Antibody Fv changes at the interface with an excisionase-family protein

The target is an excisionase-family DNA binding domain-containing protein from Selenomonas ruminantium.

Target sequence: MKVEKNILTVAEAACILSCSPHVIYRLIHSNALGAFKDAEGRPWRIPESCIKDYVASRMSNATSLK

Starting Fv, with heavy (HC) and light (LC) chains each numbered sequentially: VH: EVQLQQSGGELAKPGASVKMSCKSSGYTFTEDIMHWAKQAAGAGLEWIGYIIPDIDYDAYNAAFKGKATLAADKSSSTAYMAAAALTSEDSAVYYCAREEGDSEYYWGQGTTLTVSS VL: DVLMTQAPLTLPVSLGDQASISCRSSQALDSRFIGGDLEWYLQKPGQSPALLIYKVSNRASGVPDRFSGSGSGTDFTLKISRVEAEDLGVYYCFQSGSDVLTFGGGTKLEIK

Computed backbone of the complex, before any changes:
């Protein structure tokens, strides 16, 4: 069983991906970036593994576009 | 149903400041993004900026940096736009628009600002 | 900033005609990436803007299927297959793919 060690805020995810928080919300709502809330009205929490999955998907798409 | 109620029209003198409001009702705020747009008489829409109250983040069109300031009060579900050093070029209808979820937008009715010369 | 250029500025039509409105961005909008969203709005006289199309080609709730959007990269098109009287007004494209969001200049759809 894998234990997720780093769970990020929207601001931290935006920093890592070099984009605005608006982009992070769009990623989450389009299901391109995995995230969860503990309850309605609580902040989004983004597992680091979901960041890695997103980056991997963009790298694969960029290669296949060539 | 989400509704946006904008504050009443404003009449201002050149050099003054104004602060207008946009109150959201109906559903709970979640990851709301509040946009603001300007439309001068006979002109097109011009995006001013947005605020994300949940994380206290705002962003602006370059043309409005230094002119407009966005703020929000989550406890009252109200967003604000302030403008300073008013000129007649600031006369316009100002809209707020709430972005919720994936491309769901709710527009306010607009607030008319008239800056008399 | 991403500049959005619409054509034509004014589009006179007869009721029942097909209408086609173009929008061009100064930078590519890639809708396969979260930063590349393109939207279309209609503003009827005396009203607030209303969303018609999001993510290039998806109709918003309640929008008739005579409206269709298409395009990629820098070139986008809104088509109305049979113009009706309630379709008259000003159409705006809008890009939401960056930190700075921008409207096109607008296209007024009016009766010949």
């Amino acid at each position: 069983m894998k234990v997720e060690k780093n769970i990020l805020t929207v601001a931290e995810a935006a920093c890592i991906l070099s984009c605005s928080p608006h982009v992070i919300y769009r990623l989450i709502h389009s299901n391109a970036l995995g995230a969860f809330k503990d309850a309605e009205g609580r902040p989004w929490r983004i597992p680091e593994s979901c960041i890695k999955d997103y980056v991997a998907s963009r790298m694969s798409n960029a290669t296949s576009l060539k | 149903e989400v509704q946006l109620q904008q504050s009443g029209g404003e009449l201002a003198k050149p050099g003054a400041s104004v602060k207008m409001s946009c109150k959201s009702s109906g559903y709970t705020f979640t990851e709301d993004i509040m946009h603001w747009a300007k439309q001068a008489a006979g002109a097109g829409l011009e995006w001013i900026g947005y605020i994300i109250p949940d994380i206290d983040y705002d962003a602006y069109n370059a043309a409005f940096k230094g002119k407009a300031t966005l703020a929000a009060d989550k406890s009252s579900s109200t967003a604000y736009m302030a403008a300073a050093a008013l000129t007649s070029e600031d006369s316009a209808v100002y809209y707020c628009a709430r972005e919720e979820g994936d491309s769901e937008y709710y527009w306010g009715q607009g607030t008319t600002l008239t800056v008399s010369s | 900033d991403v500049l959005m250029t619409q054509a034509p500025l004014t589009l006179p039509v007869s009721l029942g005609d097909q209408a086609s409105i173009s929008c061009r961005s100064s930078q590519a909008l890639d809708s396969r990436f979260i930063g590349g969203d393109l939207e279309w709005y209609l503003q009827k006289p005396g009203q607030s803007p209303a969303l018609l199309i999001y993510k290039v080609s998806n109709r918003a709730s309640g929008v008739p299927d005579r409206f269709s959007g298409s395009g990629s990269g820098t070139d986008f098109t809104l088509k109305i297959s049979r113009v009706e009287a309630e379709d008259l007004g000003v159409y705006y494209c809008f890009q939401s793919g960056s930190d700075v969001l921008t409207f096109g200049g607008g296209t007024k759809l009016e009766i010949k």

All structures and effects described here are predicted rather than measured, and real binding may differ.

1. HC D102->E + LC R32->L + LC F33->L leaves predicted affinity about the same, so the starting design remains the running best. In that design, LC R32 lies against target L65, LC F33 against target R58, and HC D102 grazes target H29 and S30. The mutant has no reliable pose to show whether these contacts survive.

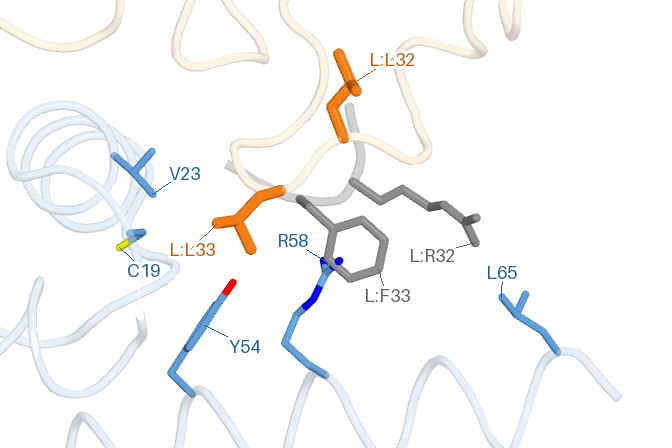
LC F33->L and LC R32->L near target Y54, R58 and L65, with old side chains gray, new ones orange and target residues blue. Each close-up shows one of several predicted models, with close polar atoms joined by dashes; a bond that most other predictions lack is treated as absent in the text.

2. HC T30->H + HC E31->Y + HC E99->N + HC G101->S is predicted to bind worse. Beforehand, HC E31 forms a salt bridge with target K37, while HC E99 pairs with target R26 and hydrogen-bonds to target H22. Removing both negative charges may explain the decline, although the mutant cannot be placed with confidence.

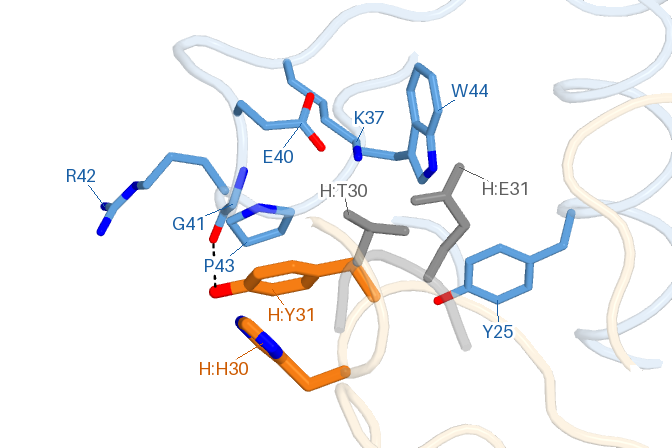
HC E31->Y and HC T30->H with target K37, E40 and W44.

3. The calculation disfavors HC T30->V + HC I52->K + LC F33->Y. HC I52 originally rests against the rings of target P21 and Y25, a surface that plausibly suits a nonpolar side chain better than lysine. The new pose is uncertain, and the other two changes may contribute.

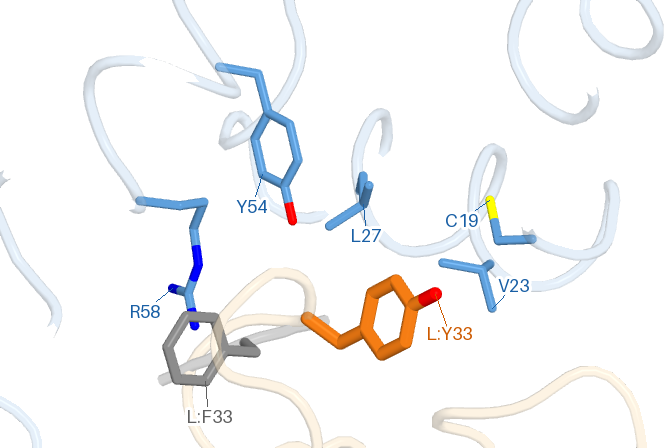
LC F33->Y with target V23, Y54 and R58.

4. LC G35->D makes little difference to predicted affinity and is not kept. The glycine, in CDR-L1, has no persistent target contact, and the mutant's binding geometry is unresolved.

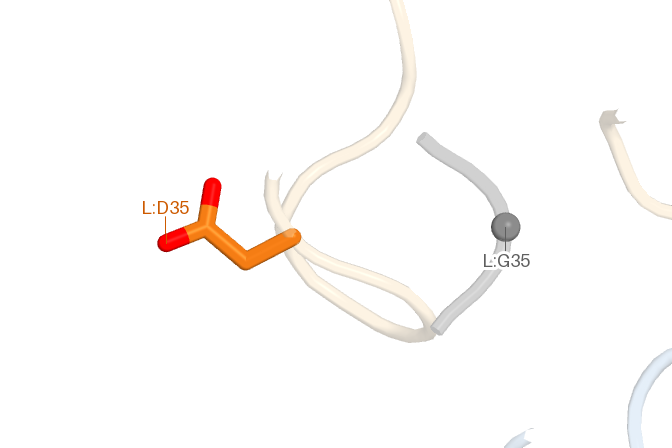
LC G35->D overlaid on the earlier design's pose, with no target residue near enough to draw.

5. With HC E31->F + LC D37->W, predicted affinity holds level and the running best stays. HC F31 gives up the glutamate's contacts with target K37 and W44. LC W37 trades a salt bridge with target R26 for packing against target V23, R26 and L27, and HC S103 gains a hydrogen bond to that arginine. The new contacts may offset the lost charge pairs.

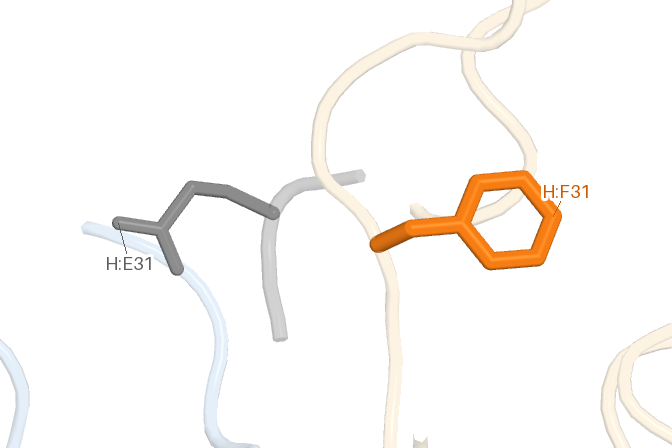
HC E31->F, with the old binder overlaid on the new pose and no target residue near enough to draw.

6. Predicted affinity falls with HC I33->W + LC R32->F + LC L101->T. In the running best, HC I33 fits against target H22 and Y25, and LC L101 meets the same histidine. Tryptophan may crowd this site and threonine may cover it poorly, but no dependable pose confirms either idea.

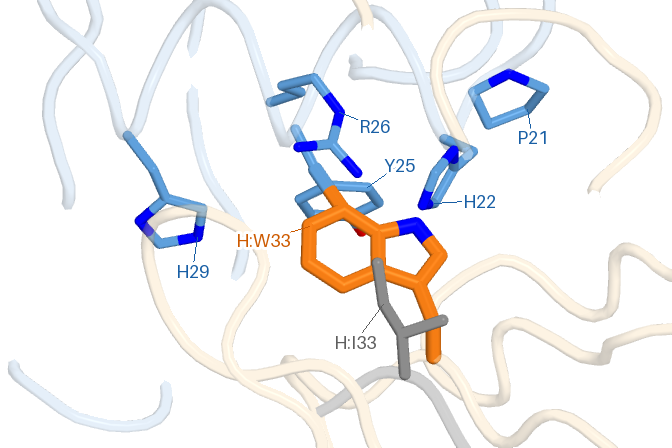
HC I33->W with target H22, Y25 and R26.

7. HC D54->E + LC F33->L + LC G35->D + LC S96->A is predicted to bind better and becomes the running best. HC D54 only brushes target Y25, whereas the longer glutamate reaches target P43. LC A96 exchanges the serine's hydrogen bond to target R26 for a backbone bond to target H22. LC L33 touches target R58 more lightly than phenylalanine, and LC D35 has no stable partner in this model. The added reach in CDR-H2 may help, but its effect is not isolated.

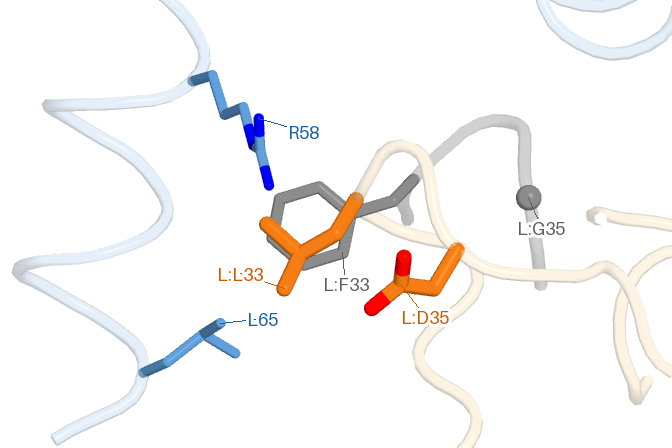
LC F33->L and LC G35->D with target R58 and L65.

8. HC Y27->L + HC F29->W + HC I52->Y + HC Y57->Q lowers predicted affinity and is dropped. Before the changes, HC F29 contacts target E40, and HC I52 and HC Y57 both lie against target P21. Disturbed packing around that proline is a possible cause, though the mutant's placement is unreliable.

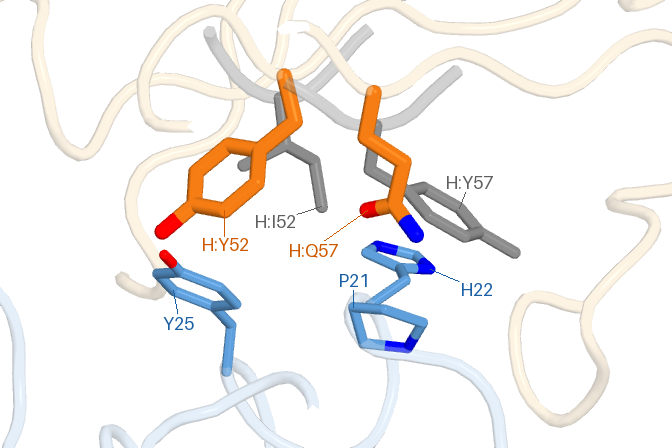
HC I52->Y and HC Y57->Q overlaid on the earlier design's pose, with target P21, H22 and Y25.

9. Predicted affinity rises with HC D102->E + LC D30->E + LC G97->T, and all three are carried forward. HC E102 skims target R26 and S30, where the aspartate sat closely against target H29 and S30. LC position 30 still lacks a steady contact, and LC position 97 still grazes target V23. These local contacts do not explain the gain. It may arise elsewhere, as HC E31 now hydrogen-bonds to target H29 and HC E54 forms a salt bridge with target K37.

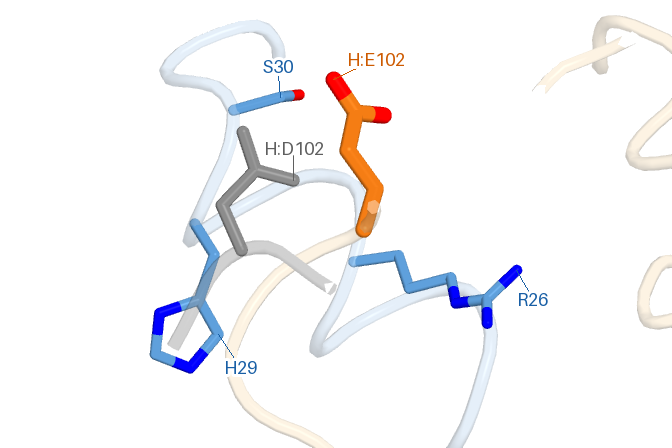
HC D102->E with target R26, H29 and S30.

10. HC Y105->I is favored by the calculation and joins the running best. The tyrosine's hydrogen bond to target R26 gives way to a marginal contact, while the backbone of HC E100 gains a hydrogen bond to target H29. This lone change shows that the model does not need the tyrosine's bond. The smaller side chain may let CDR-H3 settle better against the target helix.

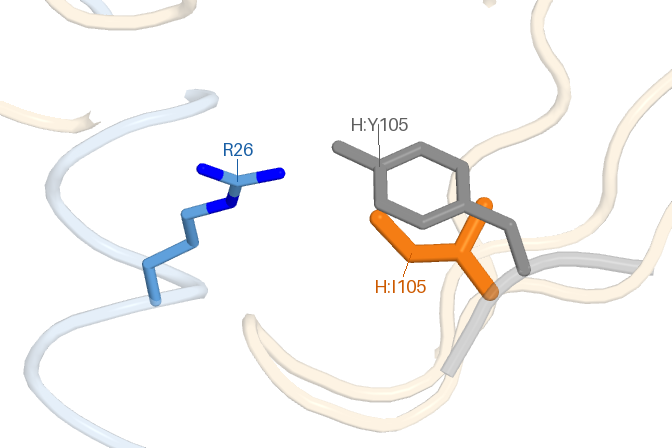
HC Y105->I beside target R26.

11. HC T30->N + HC G101->R raises predicted affinity, making this mutant the running best. HC T30 rests against target G41, whereas the asparagine hydrogen-bonds to neighboring target E40. HC R101 lays a long side chain against target H29, which glycine hardly reaches. Either new contact, or both, could account for the rise.

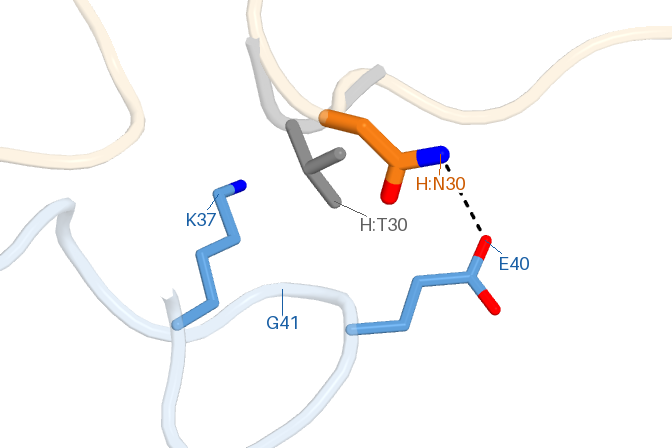
HC T30->N with target K37, E40 and G41.

12. HC E99->D + HC E100->G + HC R101->S + LC D35->Q is predicted to bind far worse. The shorter HC D99 keeps the salt bridge to target R26 but loses both packing and hydrogen bonding with target H22. HC S101 scarcely reaches target H29, although HC G100 retains its backbone bond there. LC D35 pairs with target R58 in the running best, and neutral glutamine forfeits that salt bridge. These losses probably add up.

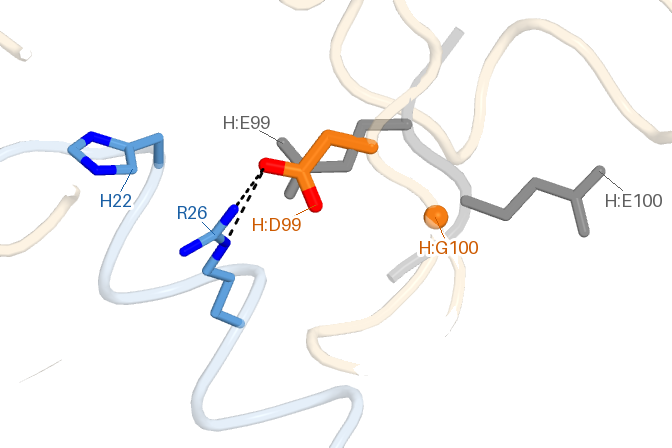
HC E99->D and HC E100->G with target H22 and R26.

13. Predicted affinity falls sharply with HC I33->E + LC D37->V. HC E33 hydrogen-bonds to target H22 but lacks the isoleucine's packing against target Y25. LC V37 loses the salt bridge to target R26 without the broad packing that tryptophan supplies in mutant 5. The salt bridges from HC E31 and HC E54 to target K37 also disappear, suggesting that the disruption spreads.

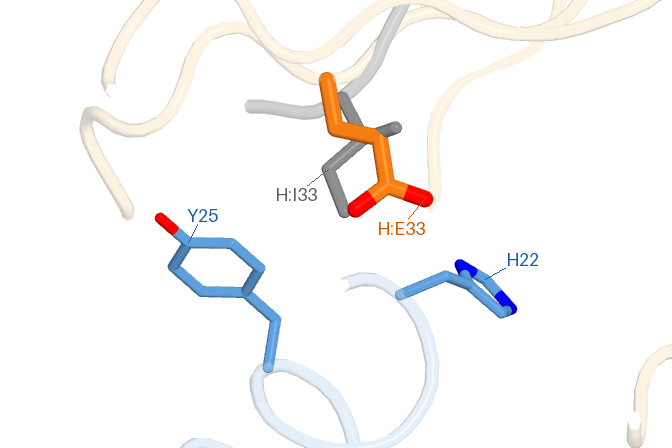
HC I33->E with target H22 and Y25.

14. The calculation strongly disfavors HC E102->L + LC L33->D. HC L102 lies against target R26, as the glutamate does. LC D33 keeps a backbone hydrogen bond to target R58, but loses the one to target Y54 and the leucine's contact with target V55. A charge beside this nonpolar patch is a likely cost, though contacts also shift around HC E31 and HC E54.

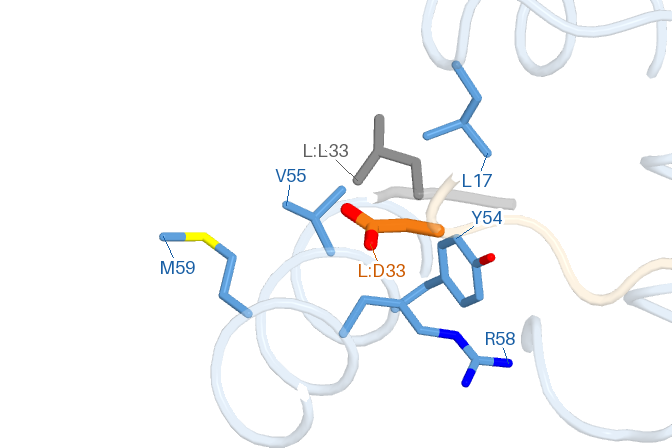
LC L33->D with target Y54, V55 and R58.

15. HC I33->S + HC E99->P + LC S98->V brings a large fall in predicted affinity. The small HC S33 no longer reaches target H22 or Y25. HC P99 still touches target H22 but cannot reproduce the glutamate's hydrogen bond there or its salt bridge to target R26. HC E31 also loses target H29 and K37. LC V98, like the serine, only grazes the area around target S20, and new backbone bonds nearby appear insufficient to compensate.

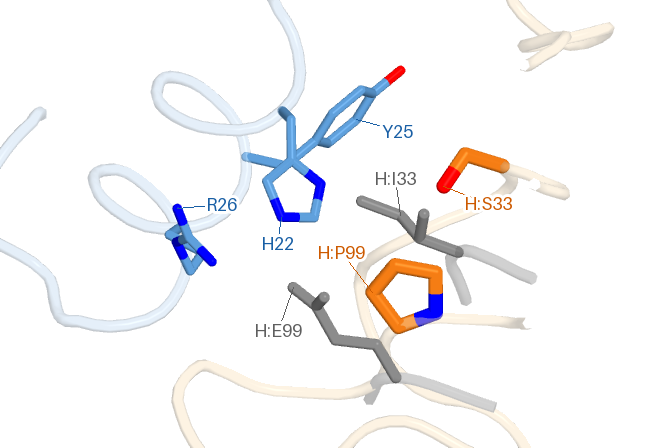
HC E99->P and HC I33->S with target H22, Y25 and R26.

16. HC H35->M + HC Y57->Q + HC E102->D + LC S98->R is predicted to bind much worse. HC M35 fits more closely against target H22, and LC R98 hydrogen-bonds to the backbone of target S18. However, HC Q57 loses the tyrosine's packing with target P21, HC D102 draws back from target R26, and HC E100 loses its backbone bond to target H29. The losses seem to outweigh the gains.

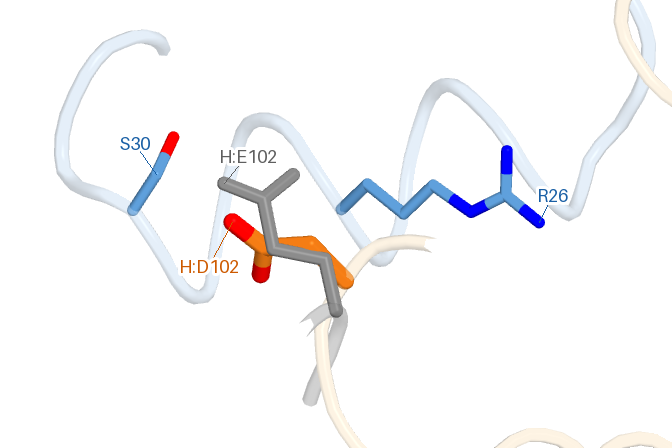
HC E102->D with target R26 and S30.

The best design overall is mutant 11, which is predicted to bind far better than the start. It carries HC T30->N + HC D54->E + HC G101->R + HC D102->E + HC Y105->I, together with LC D30->E + LC F33->L + LC G35->D + LC S96->A + LC G97->T.

Final Fv: VH: EVQLQQSGGELAKPGASVKMSCKSSGYTFNEDIMHWAKQAAGAGLEWIGYIIPEIDYDAYNAAFKGKATLAADKSSSTAYMAAAALTSEDSAVYYCAREERESEIYWGQGTTLTVSS VL: DVLMTQAPLTLPVSLGDQASISCRSSQALESRLIDGDLEWYLQKPGQSPALLIYKVSNRASGVPDRFSGSGSGTDFTLKISRVEAEDLGVYYCFQATSDVLTFGGGTKLEIK

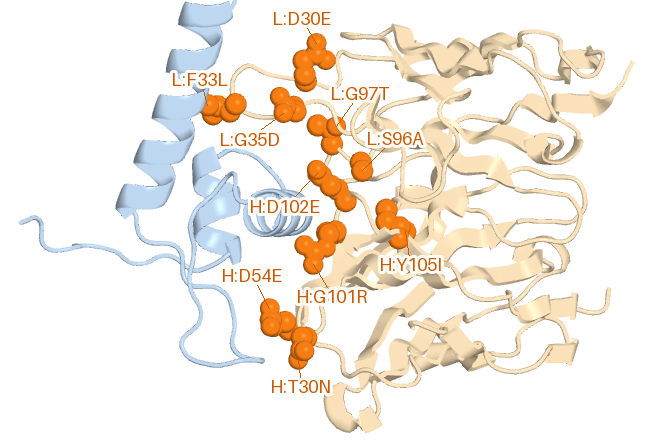
The whole final complex, with the target pale blue, the binder pale orange and side chains that differ from the start as orange spheres.

Against this target, the predictions favor nonpolar and aromatic cover for target P21, H22 and Y25, supplied by HC I33, Y50, I52 and Y57. They also favor acidic partners for the surrounding basic residues: HC E99, LC D37 and LC E39 for target R26, HC E31 and HC E54 for target K37, and LC D35 for target R58. Glutamate appears to suit HC position 99 because it also hydrogen-bonds to target H22. At the edges, the favored design places polar HC N30 by target E40, long HC R101 against target H29 and nonpolar LC L33 against target V55. Isoleucine is preferred over tyrosine at HC position 105.

Because most changes come in groups, the cautions are inferences. The predictions argue against charge at HC positions 33 and 52 or LC position 33, a much larger or smaller residue at HC position 33, glutamine at HC position 57, and shortening or neutralizing HC E99. Among these mutants, removing a salt-bridging side chain is tolerated only where broad new packing comes with it.